# Designing a minibinder against the endopeptidase HyCI

How does a small protein bind a surface where oily and charged side chains lie together? Covering nonpolar groups is favorable, but taking water from a carboxylate is costly unless a polar partner replaces it. Our site on the bacterial hydrogenase 3 maturation endopeptidase HyCI poses this problem. All structures and binding outcomes here are computed, and none is measured.

The target sequence: MRPLIKDLFEPVPGGVTLVITVGNGLRSDDGAGPYIAAKAAEPHPGVALLDAGDKPENVLDKAVSFKPARTIIIDAADFGGQPGDIRLLPEDAIPSNTLTTHTFPLPVVAKMIAEDTGSEIFFIGIQPKSMAFGEGLSDEVRAAADLIVQYISA

The starting binder, 63 residues long: MTLEEKAELFRKEVREKRKAGKLPKKEIKKRARKAVREMRFAESEEERKLYIAYIEILLDELR

Modelled complex:
């Protein structure tokens, strides 16, 4: 049975839930991750938040230092949904743009965290409306991001 | 040498060291994380892609 997305943000007994947000604030709805990180100023106790921006490899050492029991990686992802849809994604559904762009592969970051900490890994995608150059979230994606901020802060 | 040729040579070397007991999982993890840190200073996209290929090869041995 797949967990409800909101349940992933609940405290893990004896452990830390680490949320890693990924994205680029200069690419419209790809800024959802940075937006979430900026808005979730007071995570619920037992939840830690790392803003990786568009370089998730740069937070790897810090992520491992939390020794998380659960790691949730949040990024904009095109899974064929409606703009603003939020979905728990299997690892093989994460777009692999890592060998062709400046973005490091999220599955590799996830595997390194899991191997070093034993953490469970979850990928949450937010369906973008636009990834065009420019700042600002669409209304649909902003609403999705605000919901995730509530889950982190609850 | 091409990126694919360099990656294949590295893969063979890693497999041989694993079979010989010269590359325990702890060392693989250490080398993968070191490669991530060094990649931050890569001077070209080709060098960056090579680091990523090496990291993936190392992590494949942890399956």
């Amino acid at each position: 049975m797949r967990p409800l997305i909101k349940d992933l943000f609940e405290p893990v007994p004896g452990g830390v839930t680490l949320v890693i947000t990924v994205g680029n604030g200069l690419r419209s709805d790809d800024g959802a991750g940075p937006y979430i990180a900026a808005k979730a100023a007071e995570p619920h106790p037992g939840v830690a938040l790392l803003d990786a921006g568009d370089k998730p490899e740069n937070v790897l050492d810090k992520a491992v230092s939390f020794k998380p029991a659960r790691t949730i990686i949040i990024d904009a992802a095109d899974f064929g949904g409606q703009p603003g849809d939020i979905r728990l994604l299997p690892e093989d559904a994460i777009p692999s743009n890592t060998l062709t762009t400046h973005t490091f592969p999220l599955p590799v970051v996830a595997k390194m965290i899991a191997e070093d900490t034993g953490s469970e890994i979850f990928f949450i995608g937010i369906q973008p409306k636009s990834m065009a150059f420019g700042e600002g979230l669409s209304d649909e994606v902003r609403a999705a991001a605000d919901l995730i901020v509530q889950y982190i802060s609850a | 040498m091409t990126l694919e040729e360099k990656a294949e040579l590295f893969r063979k070397e890693v497999r041989e060291k694993r079979k010989a007991g010269k590359l325990p999982k702890k060392e693989i993890k250490k080398r993968a994380r070191k490669a991530v840190r060094e990649m931050r200073f890569a001077e070209s996209e080709e060098e960056r892609k090579l680091y990523i290929a090496y990291i993936e090869i190392l992590l494949d041995e942890l399956r």

The target presents nonpolar Leu60, Val64, Val108 and Met112 on helices, with Phe104 and Pro105 in a loop. Among them lie acidic Glu57, Asp61, Glu115 and Asp116. The binder meets this surface mainly through helices 2 and 3. Each trial mutates the best binder so far, called the reference, and is compared with it.

## Trial 1: R33K and M39E

R33K with M39E makes predicted binding weaker. On binder helix 2, Arg33 forms salt bridges with target Asp61 and Asp116, while Met39 rests against target Glu57 and Phe104. The variant cannot be placed reliably. Lysine's shorter reach or repulsion between the new glutamate and target Glu57 could be responsible.

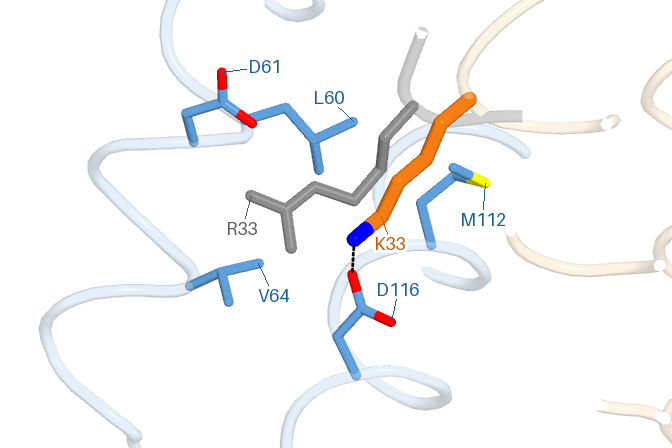
R33K near target Asp61, Met112 and Asp116, with the old side chain gray, the new one orange and target residues blue. Here and below, any dashes link polar atoms that lie close in one sampled model; the text counts only contacts that most of the models share.

## Trial 2: E56F

The E56F variant is predicted to bind less strongly than the reference. Glu56, on binder helix 3, lies against target Val108. Phenylalanine might seem a natural partner for valine, but no dependable complex emerges. Perhaps the rigid ring fits poorly here.

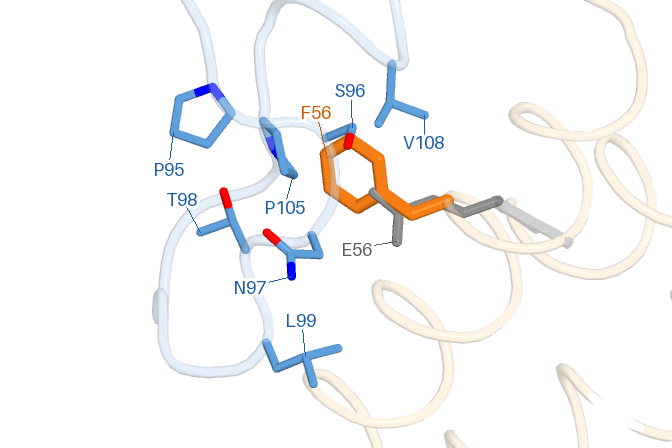
E56F near target Leu99, Pro105 and Val108.

## Trial 3: A32V and L62H

Together, A32V and L62H greatly reduce modelled affinity. Ala32, on binder helix 2, only grazes target Met112, and Leu62, in the binder's terminal loop, leans on target Glu115. The new contacts are uncertain, so crowding by valine and poorer packing by histidine both remain possibilities.

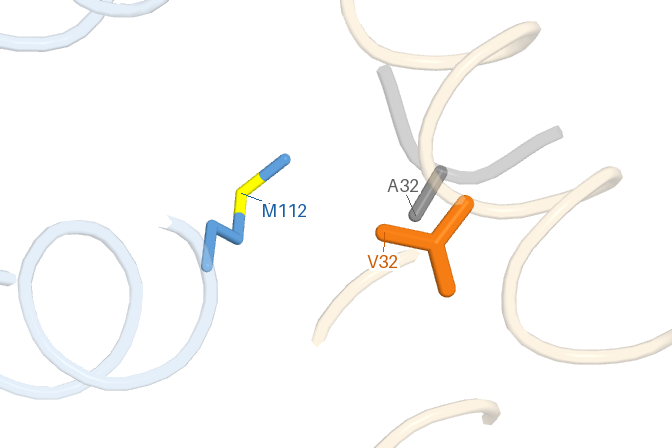
A32V near target Met112.

## Trial 4: E56N

E56N seems to hurt predicted binding. Asparagine is neutral and shorter than the binder's glutamate, so it may not reach target Val108, although the variant's placement is unresolved. Bulk alone cannot explain both losses at this position.

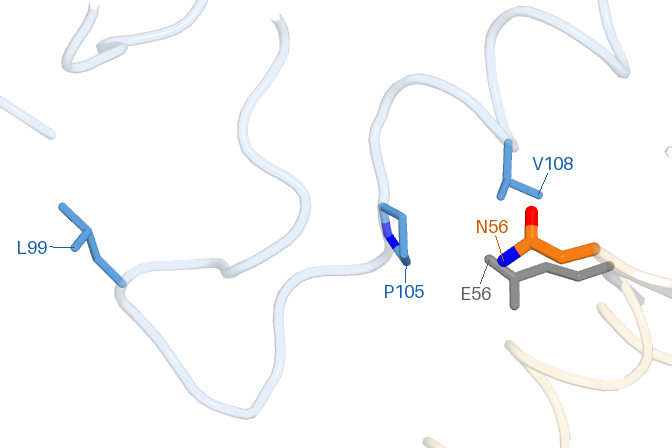
E56N near target Leu99, Pro105 and Val108.

## Trial 5: R48H

Set against the reference, R48H shows inferior computed binding. Arg48, on binder helix 3, pairs with target Glu57 and hydrogen-bonds to the backbone of target His102. Histidine, shorter and mostly uncharged, probably cannot do both, but there is no trustworthy geometry to confirm this.

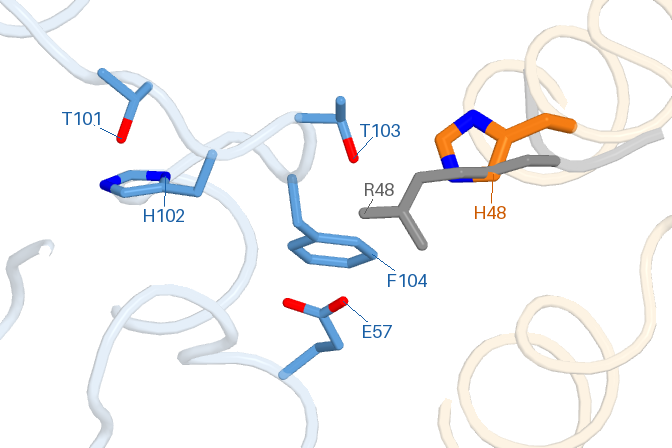
R48H near target Glu57, His102 and Phe104.

## Trial 6: R33L, E45R, L59S and L62N

Combining R33L, E45R, L59S and L62N makes predicted binding far weaker. The binder gives up Arg33's salt bridges, Glu45's hydrogen bond to target His102, and the leucines that cover target Lys111, Met112 and Glu115. No convincing arrangement replaces them. Lost nonpolar surface plausibly contributes, though no mutation can be singled out.

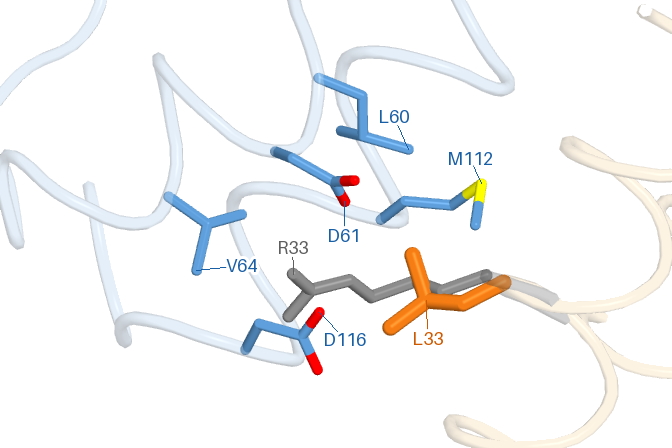
R33L, with the variant overlaid on the reference pose, near target Asp61, Met112 and Asp116.

## Trial 7: K29E, R33K, E56D and D60E

The variant with K29E, R33K, E56D and D60E is expected to bind far less strongly than the reference. Lys29, on binder helix 2, hydrogen-bonds to the backbone of target Glu115, where an incoming acid may be repelled. Binder side chains 33 and 56 also shorten, while binder Asp60 has no stable contact to lose. With the complex poorly defined, these effects cannot be weighed.

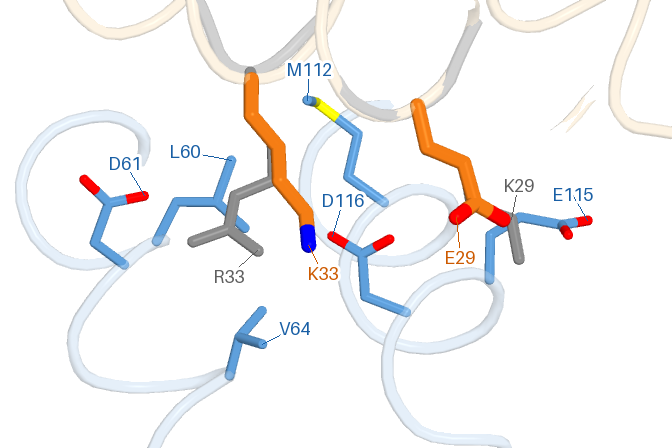
R33K and K29E, overlaid on the reference pose, near target Asp61, Glu115 and Asp116.

## Trial 8: R40T and I55M

R40T with I55M sharply reduces predicted affinity. Arg40, on binder helix 2, merely brushes target Asn58, whereas Ile55, on helix 3, sits against target Phe104. Flexible methionine may support that ring less well than branched isoleucine, but the variant's position is uncertain and threonine may share the blame.

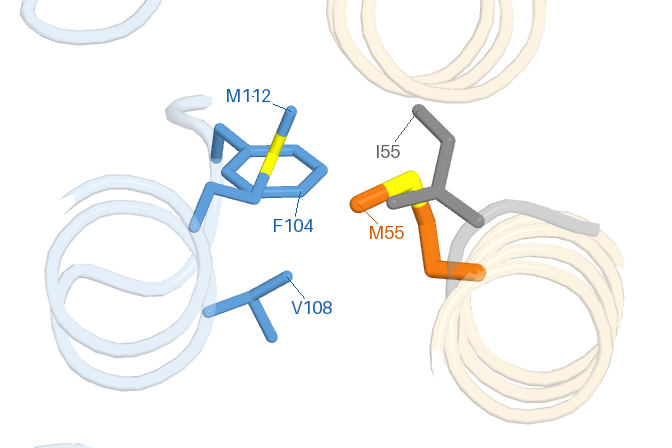
I55M near target Phe104, Val108 and Met112.

## Trial 9: E56R

E56R seems not to matter for predicted binding. Binder Arg56 touches target Val108 as glutamate does, despite the opposite charge. Since phenylalanine and asparagine both fare worse, we may infer a preference for a long, flexible, charged side chain of either sign. The reference keeps Glu56.

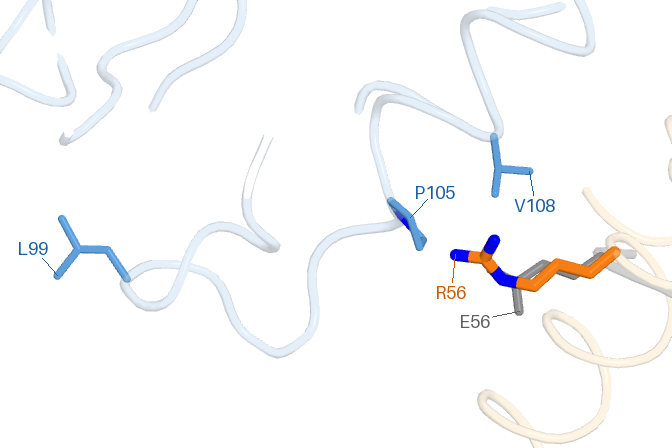
E56R near target Leu99, Pro105 and Val108.

## Trial 10: E45R

Set against the reference, E45R is indistinguishable in computed binding. This position on binder helix 3 loses its hydrogen bond to target His102, and binder Arg48 loses its bond to that histidine's backbone. These bonds apparently contribute little. The starting design remains the reference.

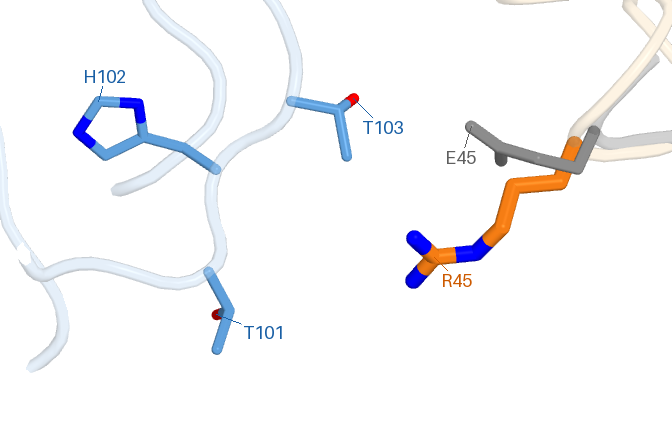
E45R near target Thr101, His102 and Thr103.

## Trial 11: M39Y

M39Y makes predicted binding stronger. Binder Tyr39 preserves methionine's contacts with target Glu57 and Phe104 and adds a hydrogen bond to the backbone of target His102. A ring tipped with a hydroxyl seems well suited to this mixed surface.

Elsewhere, binder Arg40 gains contact with target Glu57. The salt bridges from binder Arg37 and Arg48 to target Asp61 and Glu57 disappear, as does Arg48's backbone bond, so a design can improve while shedding ion pairs. M39Y is carried forward.

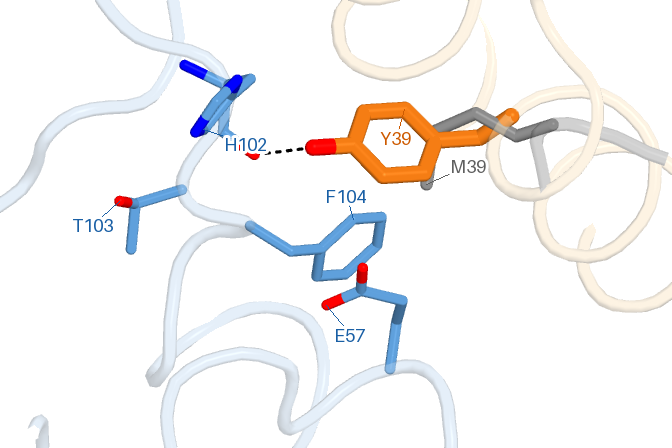
M39Y near target Glu57, His102 and Phe104.

## Trial 12: K29R, R33L, Y39K and E45F

With K29R, R33L, Y39K and E45F, the variant is predicted to bind far less strongly than the reference. The binder loses the Tyr39 ring beside target Phe104 and the Arg33 salt bridges, and its partners for target Glu115 and His102 change. Either loss could matter, but the bound arrangement is too uncertain to tell.

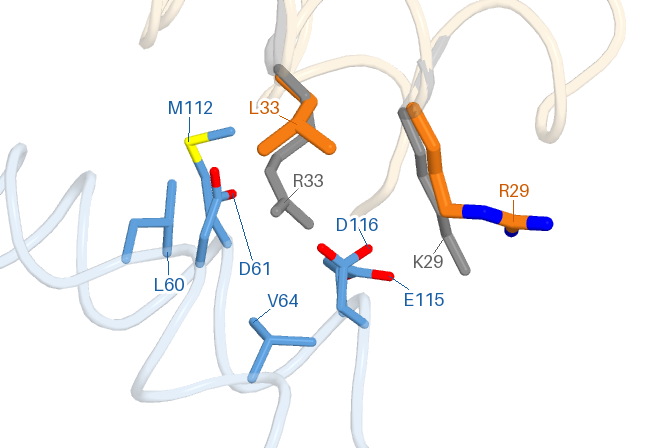
R33L and K29R, overlaid on the reference pose, near target Asp61, Glu115 and Asp116.

## Trial 13: K29R and R40L

The pair K29R and R40L reduces modelled affinity. Binder Arg29 forms a salt bridge with target Glu115 in place of lysine's backbone bond and packing. In this reference, binder Arg40 lies against target Glu57 and Asn58 and hydrogen-bonds to the latter, whereas leucine scarcely reaches them. Binder Glu45 also stops packing against target His102. The new ion pair apparently cannot repay these losses.

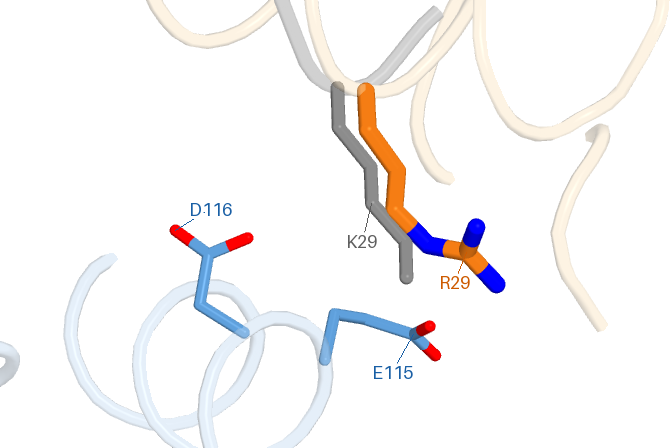
K29R near target Glu115 and Asp116.

## Trial 14: R40K

R40K seems to help predicted binding. Binder Lys40 stays against target Glu57 and Asn58, keeping a positive charge near the acid, but loses the hydrogen bond to Asn58. The contacts do not explain the gain. R40K joins the reference.

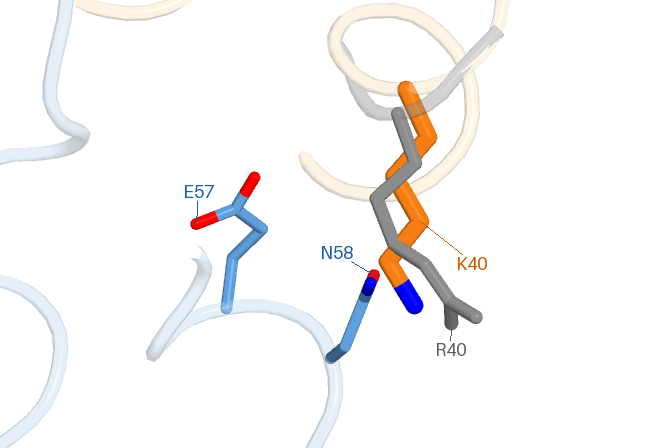
R40K near target Glu57 and Asn58.

## Trial 15: K25N and V36L

Set against the reference, K25N with V36L shows superior computed binding. Both lie on binder helix 2, where position 25 has no lasting target contact before or after. In the reference, Val36 touches only target Met112, while leucine also reaches target Glu57 and Phe104. Fuller packing is the likelier cause, although neither mutation is tested alone. Both are kept.

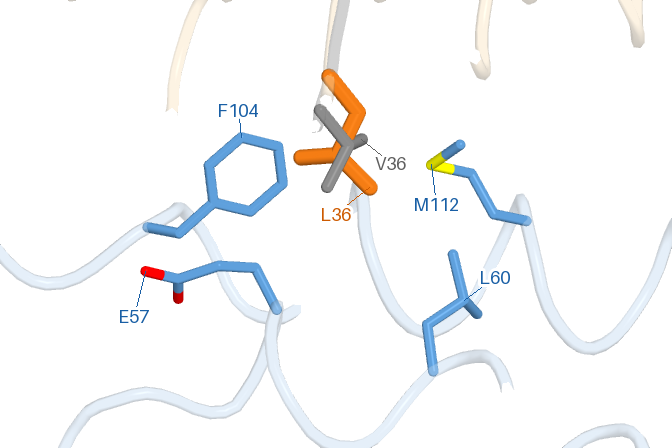
V36L near target Glu57, Leu60, Phe104 and Met112.

## Trial 16: R18K, K29L, R33Y and R63D

Together, R18K, K29L, R33Y and R63D make predicted binding stronger. Binder Tyr33 gives up arginine's salt bridges but still covers target Leu60 and Met112, and it both touches and hydrogen-bonds to target Asp116. Binder Leu29 loses lysine's backbone bond and lies along target Glu115 and Asp116.

Binder Asn25 now hydrogen-bonds to target Glu115, and binder Leu59 reaches target Val108. Binder positions 18, on helix 1, and 63, at the terminus, make no persistent contact. Tyrosine may succeed by combining broad packing with a polar tip, but credit belongs to the whole set, which is kept.

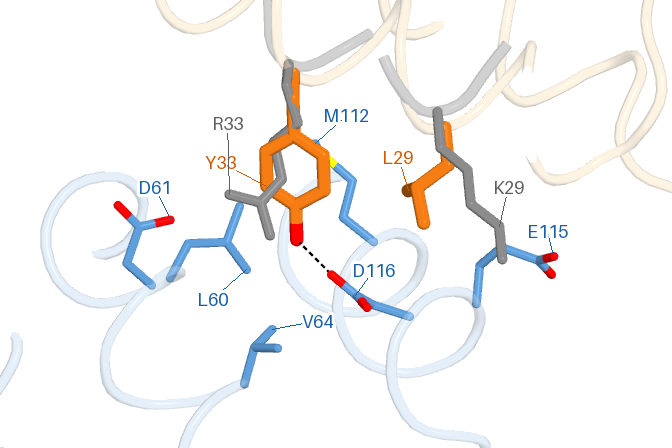
R33Y and K29L near target Leu60, Met112, Glu115 and Asp116.

## The final design

The best design comes from trial 16 and carries R18K, K25N, K29L, R33Y, V36L, M39Y, R40K and R63D. Its predicted binding is far better than that of the start, and its interface is modelled with confidence.

The final sequence: MTLEEKAELFRKEVREKKKAGKLPNKEILKRAYKALREYKFAESEEERKLYIAYIEILLDELD

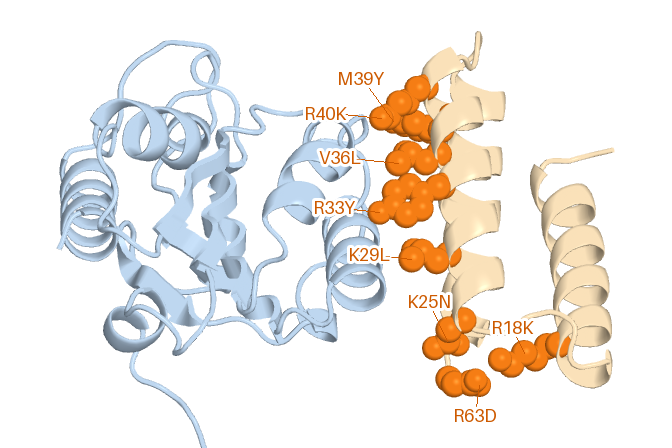
The final complex, with the target pale blue, the binder pale orange and side chains that differ from the start as orange spheres.

## What this target wants from a binder

The predictions favor nonpolar cover for target Phe104, Pro105, Val108 and Met112, supplied by binder Leu36, Ile52, Ile55 and Leu59. Where this patch meets the target's acids, they favor tyrosine at binder position 39 and, on less direct evidence, at 33. Around target Glu115, binder Leu29 and Leu62 provide packing and Asn25 a hydrogen bond. Binder position 56 appears to need a long, charged side chain. Lysine is favored at 40, although it is not among the final design's main contacts.

The predictions argue against phenylalanine or asparagine at binder position 56 and histidine at 48. Combined mutations suggest, more tentatively, avoiding acids at 29 and 39, lysine or leucine at 33, and polar replacements for Leu59 and Leu62. Overall, even beside so many acids, they favor close packing with well-placed hydrogen bonds over collecting salt bridges.